User: A phage baseplate protein presents a site where nonpolar side chains lie among charged and polar ones, along a helix and a neighbouring strand. How does a minibinder cover the greasy parts without stranding polar groups away from water?

The target sequence: MIAINQDTGLTVTGIDALTCRIKRVLTTQVTSRIKRRTFGNRAVDRLGKNQSPAEAMIIQNLSIEALTNEQNGLTGLTVSQCQAVATATGFAVAVVGSWQGEQVTTSVPL

The starting binder: MKVFIFMLESKDKSELLNVIAKVSESVSEEDVEKIKKELKKEFPDFPDIEYPFETSRSEKKLNQMIKVMKDDGNTEEKDVNL

In silico complex, binder last:
């Protein structure tokens, strides 16, 4: 798996490339005006609302949907945990899973 | 396979119940309203239904999504005949 690190401009591979793709998937708004399935996370539309426990669970569920959506191209990722936590500026999504026998752990601020 | 995910909120907004409704066919707006009415009857402690959405997965990815949702919160599976 190959990606470009947006901060360095360098090509990253393997688990680092997967982590970059997870971050892009979770932070990309899915447009409601396109009738076919598109890339991203539907939770992005809910950002800026109250940081209640119920809203955190909604963000979490939509992020689980995004991580398991085959159209988002996270091939080979098996998600085992996905939790949304409130932050000072919004939410962060903590993801635990596996890819090619390696554990993936990342936290993605939304 | 297609599923609708209904996120039901308790009256005091302290709990969320996920209901994964498995459907065999395309689901209209009218069908969604029928399912919402049934869910309100079945789960009277969860009167507010938040953000229902339809999703499609391979069976493997659907089972993964369901497992993660069950491990992280309250989730019920329901077969729906329309």
């Amino acid at each position: 798996m190959i990606a470009i690190n947006q901060d360095t401009g360098l090509t990253v591979t393997g688990i680092d490339a997967l982590t970059c793709r997870i971050k892009r998937v979770l932070t990309t708004q899915v447009t409601s005006r396109i009738k076919r399935r598109t890339f991203g996370n539907r939770a992005v539309d809910r950002l800026g609302k109250n940081q209640s426990p119920a809203e955190a669970m909604i963000i979490q569920n939509l992020s689980i949907e995004a991580l398991t959506n085959e159209q988002n191209g996270l091939t080979g990722l098996t998600v085992s945990q996905c939790q949304a936590v409130a932050t000072a500026t919004g939410f962060a999504v903590a993801v635990v899973g596996s890819w090619q026998g390696e554990q993936v752990t990342t936290s993605v601020p939304l | 396979m297609k599923v609708f995910i209904f996120m039901l909120e308790s009256k005091d907004k302290s709990e969320l119940l996920n209901v994964i409704a498995k459907v065999s066919e395309s689901v209209s707006e009218e069908d969604v309203e029928k399912i919402k009415k049934e869910l309100k009857k079945e789960f009277p402690d969860f009167p507010d239904i938040e953000y229902p959405f339809e999703t499609s997965r391979s069976e493997k990815k659907l089972n993964q999504m369901i497992k993660v949702m069950k491990d992280d919160g309250n989730t019920e599976e329901k077969d729906v005949n329309l």

Advisor: Comparing mutations helps answer that, with each design built on and judged against the incumbent, the best one so far. All structures and binding outcomes here are computed rather than measured.

User: Binder D72, in helix 2, hydrogen-bonds to the backbone of target C82. Classify D72Q as affinity-enhancing, affinity-reducing or neutral.

Advisor: Strongly affinity-enhancing in the prediction, so it becomes the incumbent. Q72 keeps that bond, lies against target Q81 and C82, and bonds through its backbone to target Q60. A longer, uncharged side chain probably suits this strand better.

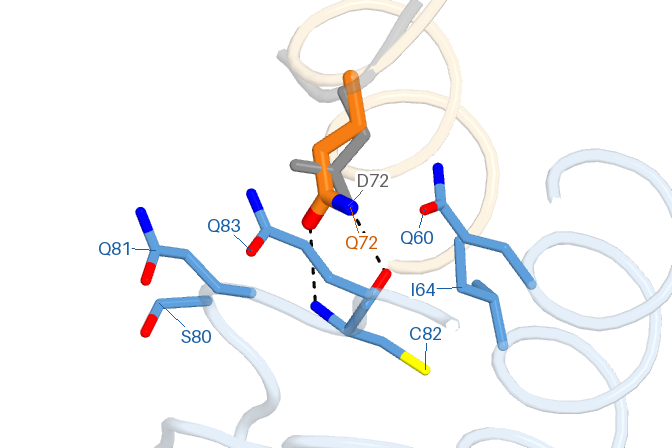
D72Q is shown near target Q60, Q81 and C82, with the old side chain gray, the new one orange and target residues blue. Throughout, dashed lines are the polar contacts of just the one model drawn; the description keeps to bonds found in a majority of the models.

User: Binder M69, also in helix 2, rests on target N61 and I64. I'm worried M69Y might wreck binding. Should I be?

Advisor: Yes, binding is predicted to worsen. Tyrosine keeps both contacts and bonds to the N61 backbone, but binder E9 and K13 lose target A54. The rigid ring may unsettle the fit elsewhere.

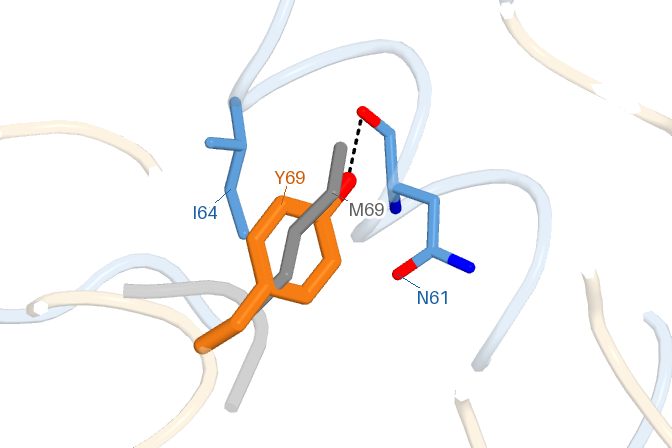
M69Y is shown beside target N61 and I64.

User: In helix 2, binder K61 touches target E70 and bonds to the L77 backbone, while binder Q72 meets target Q60, Q81 and C82. Is binding preserved in K61G+Q72M?

Advisor: Yes, essentially preserved as modelled, and the incumbent stays. The binder shifts, with G61 only grazing target T68 and E70, and M72 lying against target Q81 and Q83. The mutations could each be harmless, or could offset one another.

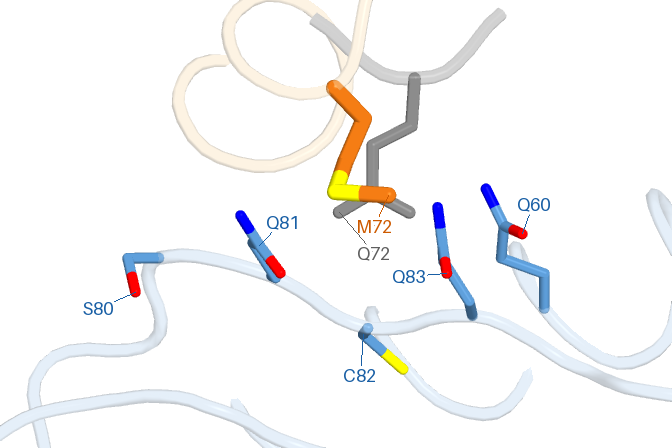
Q72M is shown with target Q81, C82 and Q83.

User: Binder F53, in strand 3, covers target L62 and E65. How would you classify F53M?

Advisor: Affinity-reducing, by prediction. Methionine touches target N61 and E65 but leaves L62, which suggests that the ring's cover of that leucine matters.

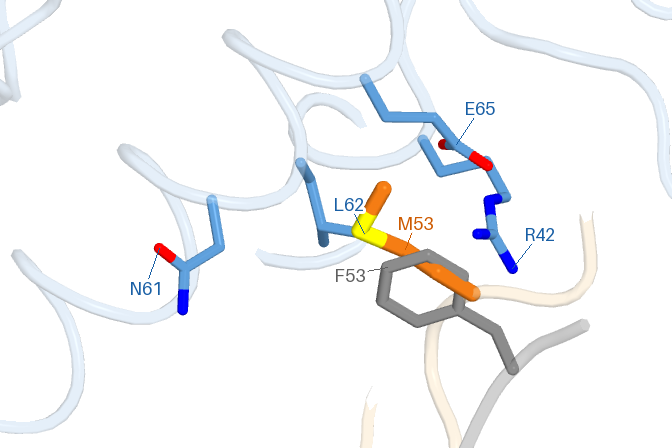
F53M is shown among target N61, L62 and E65.

User: Binder Q64, in helix 2, contacts target T68 and T78 and hydrogen-bonds to the V79 backbone. Should Q64L worry me?

Advisor: Yes, weaker binding is expected. Leucine retains only target T68. Its side chain cannot hydrogen-bond, which probably accounts for part of the loss.

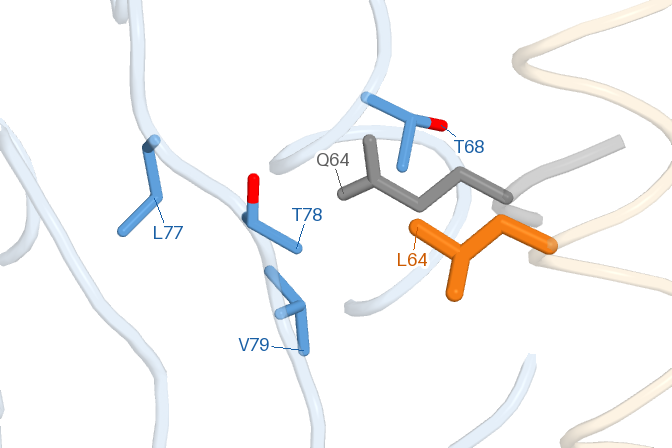
Q64L is shown with target T68, T78 and V79.

User: Binder I5 in strand 1 and D71 in helix 2 have no lasting contact with the target. Does binding survive I5V+D71N?

Advisor: It is predicted to survive and improve, and both mutations carry forward. V5 brushes target N61, and N71 brushes target S80. The binder resettles, bringing its M7 onto target A54 and M57 and its L16 onto target P53. That shift or the removal of a charge may help, but neither mutation can be credited alone.

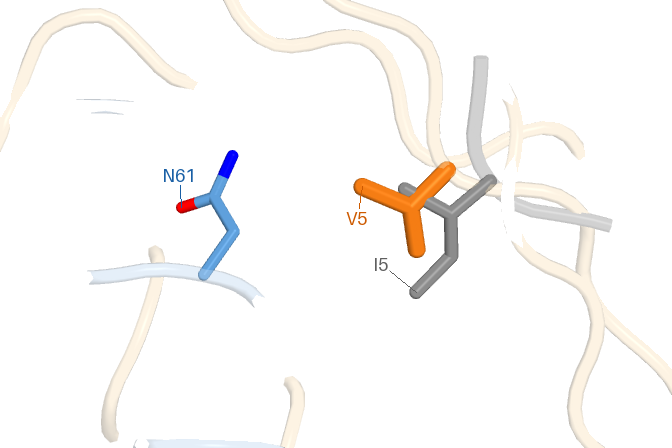
I5V is shown near target N61.

User: Binder R57, in strand 3, forms a salt bridge with target E65, hydrogen-bonds to E65 and T68, and touches N69. Is R57L enhancing, reducing or neutral?

Advisor: It reduces predicted affinity. Leucine sits against target E65 and N69 without any of those bonds, although binder T55 gains one to E65. A purely nonpolar side chain seems ill suited to this polar patch.

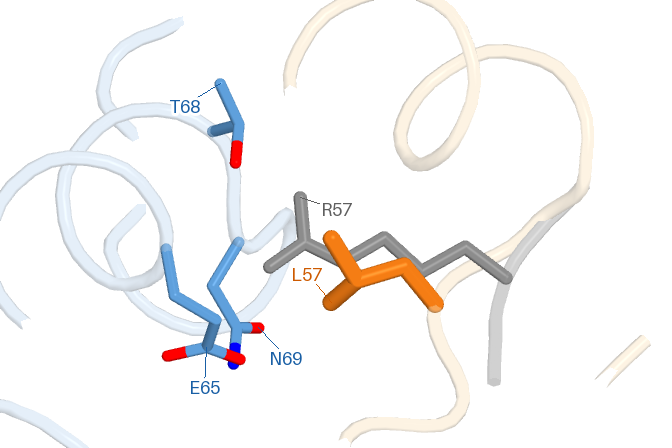
R57L is shown beside target E65, T68 and N69.

User: Binder L16, in strand 2, lies on target P53, A54 and M57, and binder V68, in helix 2, on target I64 and V79. Could L16S+V68L damage binding?

Advisor: Yes, computed binding falls. L68 extends its reach to target S80 and Q81, while S16 hardly meets M57. Lost nonpolar cover at binder position 16 or crowding at 68 could be responsible.

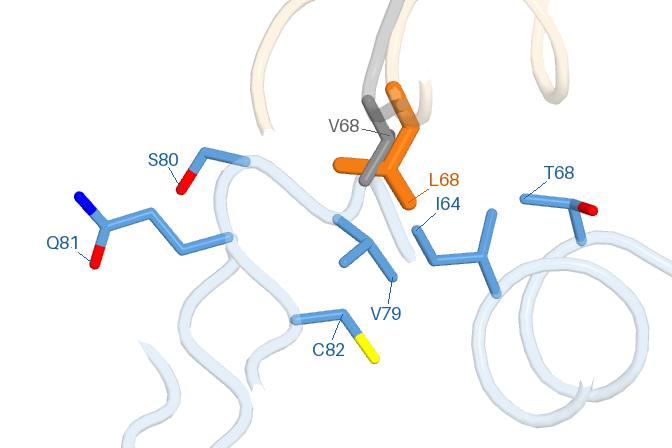
V68L is shown with target I64, V79, S80 and Q81.

User: Binder P52, in strand 3, makes no consistent target contact, and Q72 now just bonds to the backbone of target C82. Is binding preserved in P52L+Q72M?

Advisor: Preserved and improved in the prediction, making this the incumbent. L52 settles on target I58 and N61, while M72 lines target Q81, C82 and Q83 and bonds through its backbone to Q60. Binder E50 and Y51 also engage target R46, and binder N71 bonds to the target S80 backbone. Added nonpolar contact plausibly helps, though the two contributions are not separated.

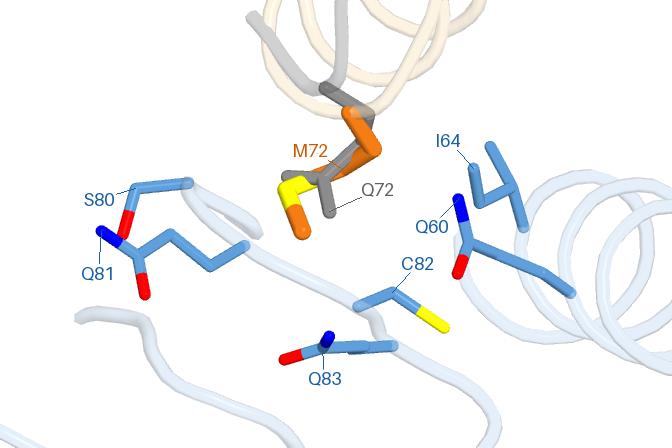
Q72M is shown against target Q60, Q81, C82 and Q83.

User: Binder R57 still holds target E65, T68 and N69. Which class does R57Q fall into?

Advisor: Neutral for predicted affinity, so the incumbent keeps arginine. Glutamine touches target N69 and hydrogen-bonds to the E70 backbone. Taken with R57L, this suggests that hydrogen bonding matters more here than positive charge.

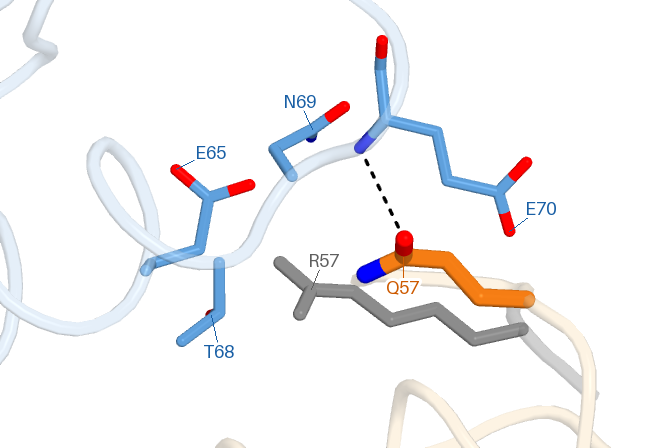
R57Q is shown with target E65, N69 and E70.

User: Binder E54, in strand 3, only skims target R42. Is E54F cause for concern?

Advisor: Yes, binding is expected to weaken. The ring reaches target L62 and E65, while binder Y51 loses its bond to target R46 and binder L52 leaves target N61. It may crowd a patch that binder F53 already occupies.

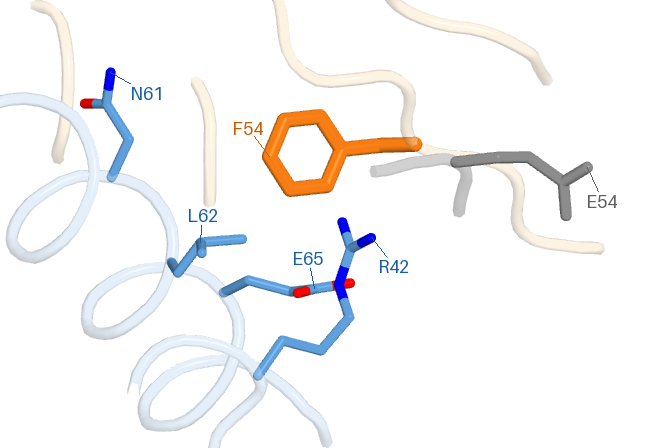
E54F is shown near target R42, L62 and E65.

User: Binder L52 covers target I58 and N61, and its neighbour F53 covers target L62 and E65. Does binding hold up in L52Y+F53H?

Advisor: No, modelled binding is reduced. Y52 finds no stable partner, and H53 keeps only target L62. Both replacements are more polar, which probably suits this greasy stretch less well.

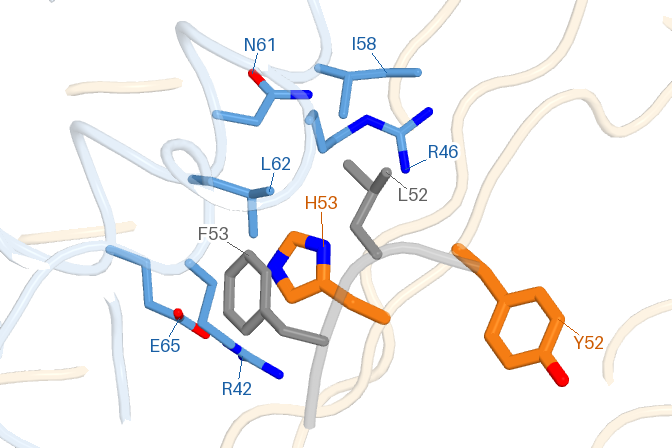
L52Y+F53H is shown with target I58, N61, L62 and E65.

User: Binder R57 bonds to target E65 and T68, and binder K61 leans on target E70. Classify R57Q+K61G.

Advisor: Neutral as computed, and neither mutation is kept. Q57 again meets target N69 and the E70 backbone, and G61 makes little contact. New hydrogen bonds from binder S58 to target E70 and from binder Q64 to the target L77 backbone may compensate. The lysine looks dispensable.

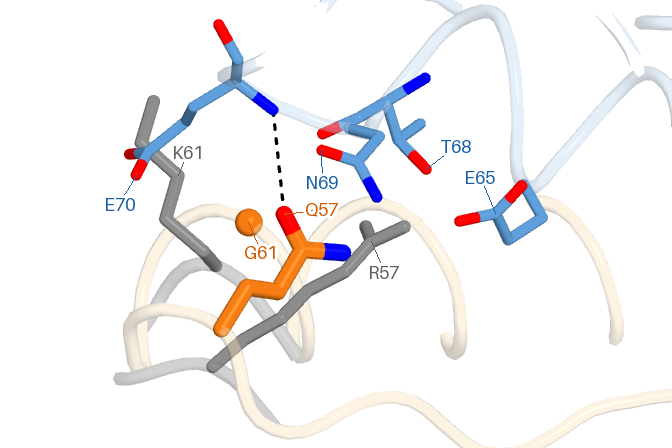
R57Q+K61G is shown beside target E65, T68, N69 and E70.

User: F53D+R57Q replaces the binder's ring on target L62 and E65 and its arginine on E65, T68 and N69. Should I fear for binding?

Advisor: Yes, it is predicted to drop. The binder moves, with D53 touching target I58 and forming salt bridges to R42 and R46, and Q57 bonding to target E65. Since R57Q alone changes little, aspartate is the likelier cause. Its ion pairs apparently cannot replace the ring's packing.

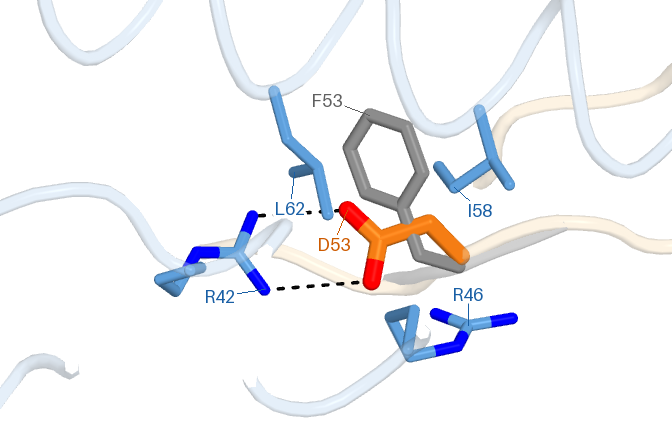
F53D is shown with target R42, R46, I58 and L62, with the old binder overlaid on the new pose.

User: Binder M65, in helix 2, rests against target E65 and T68, and binder F53 against target L62 and E65. Is binding retained in F53D+M65L?

Advisor: No, predicted binding is greatly reduced. The binder cannot be placed reliably, so there are no contacts to explain it. The fall exceeds that of F53D+R57Q, hinting that branched leucine adds a cost of its own.

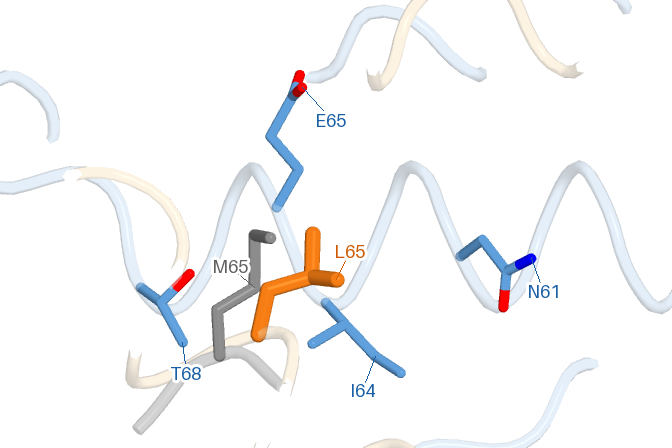
M65L is shown near target I64, E65 and T68.

User: Binder E54 is at the fringe of target R42, and binder M65 sits on target E65 and T68. Does E54D+M65Q enhance affinity, reduce it or leave it alone?

Advisor: It sharply reduces computed affinity. D54 has no regular contact, and Q65 bonds to target T68 but gives up E65. Binder R57 also loses its bond to the target E65 backbone. Removing methionine's nonpolar bulk is a plausible cause, though it is not isolated.

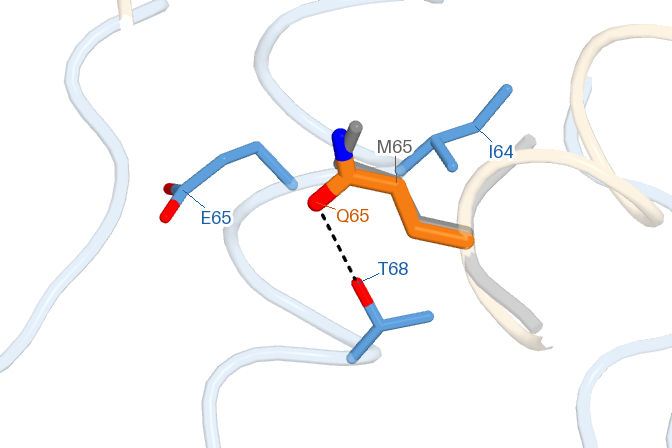
M65Q is shown with target I64, E65 and T68.

User: Binder M7, in strand 1, contacts target A54, M57 and I58, while binder T75, in strand 4, has no settled contact. Might M7Q+T75V wreck binding?

Advisor: No, it seems to leave predicted binding alone, and the incumbent stands. Q7 still lies on target M57 and I58 and hydrogen-bonds to the A54 backbone, while V75 stays unengaged. Glutamine's similar length probably lets it stand in for methionine here.

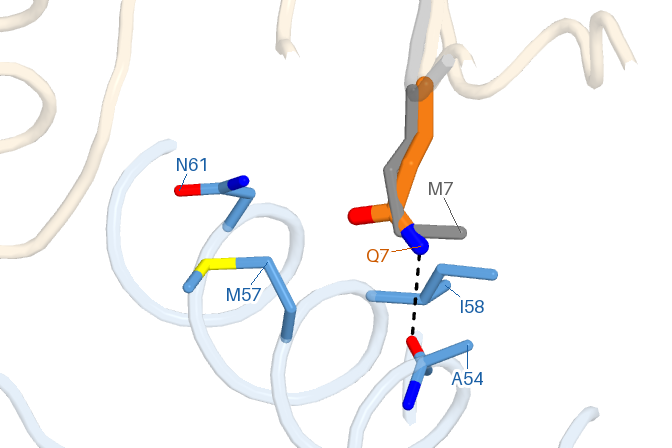
M7Q is shown beside target A54, M57 and I58.

User: In strand 3, binder E50 forms a salt bridge with target R46, and binder L52 covers target I58 and N61. Is binding preserved in E50M+L52F?

Advisor: No, it is predicted to be far weaker. M50 touches target I58, and F52 touches target I58, N61 and L62 and bonds through its backbone to R42. However, target R46 loses both binder E50 and Y51, and binder F53 comes off target L62. The broken charge pair, the bulkier ring or both may be to blame.

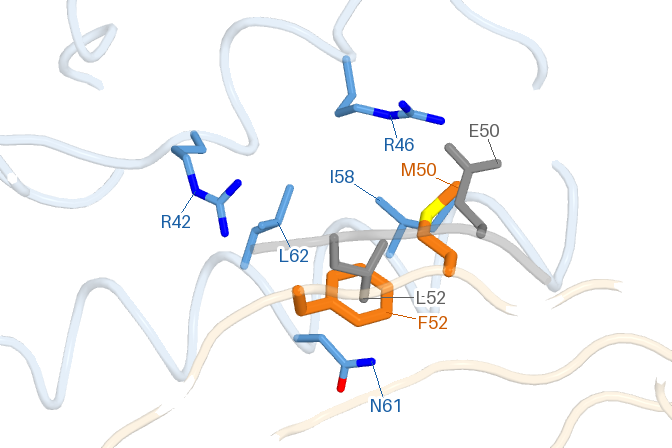
E50M+L52F is shown among target R42, R46, I58, N61 and L62.

User: Binder L16 now rests on target A54 and M57. How does L16R classify?

Advisor: Neutral in the prediction, so leucine stays. Arginine lies against target P53 and A54, where its long hydrocarbon stem may do much of leucine's job.

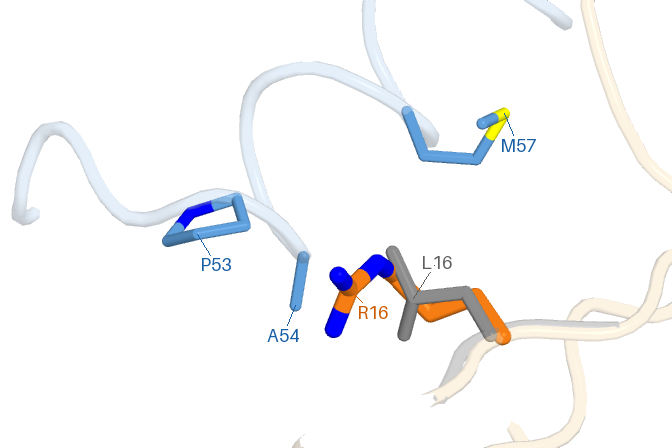
L16R is shown with target P53, A54 and M57.

User: Which design comes out best overall?

Advisor: The incumbent carrying I5V+P52L+D71N+D72M, with position 72 having passed through glutamine. It is predicted to bind far better than the start, and its interface is modelled with confidence.

Its sequence: MKVFVFMLESKDKSELLNVIAKVSESVSEEDVEKIKKELKKEFPDFPDIEYLFETSRSEKKLNQMIKVMKNMGNTEEKDVNL

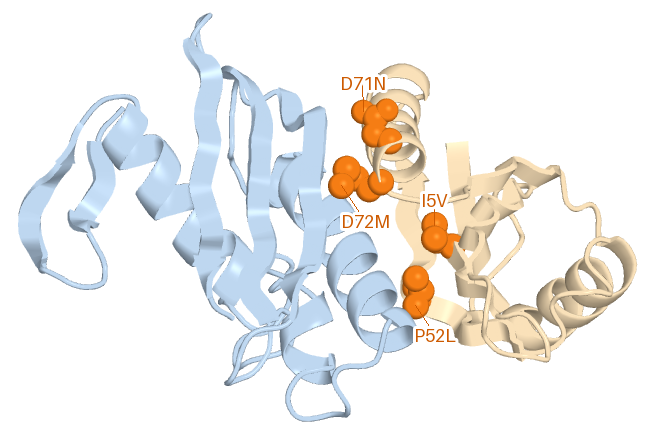
The whole final complex is shown with the target pale blue, the binder pale orange and the side chains that differ from the start as orange spheres.

User: So what does this target want from a binder?

Advisor: The predictions favor nonpolar cover along the target helix. Binder L52 and F53 serve target I58 and L62, binder V68 and M69 serve target I64, and binder M65 lies across target E65 and T68. Against the target strand from Q81 to Q83, they favor a long, uncharged side chain at binder position 72, either glutamine or methionine.

Around that core they favor polar partners: arginine or glutamine at binder position 57, glutamine over leucine at 64, and probably glutamate at 50, facing target R46. Binder positions 7 and 61 look more tolerant, and 16 accepts leucine or arginine.

The predictions argue against replacing binder F53 or M65, adding aromatic rings at 52, 54 or 69, and trading the hydrogen bonds at 57 or 64 for leucine. The advice on positions 50, 52 and 65 is less certain, because it rests only on paired mutations.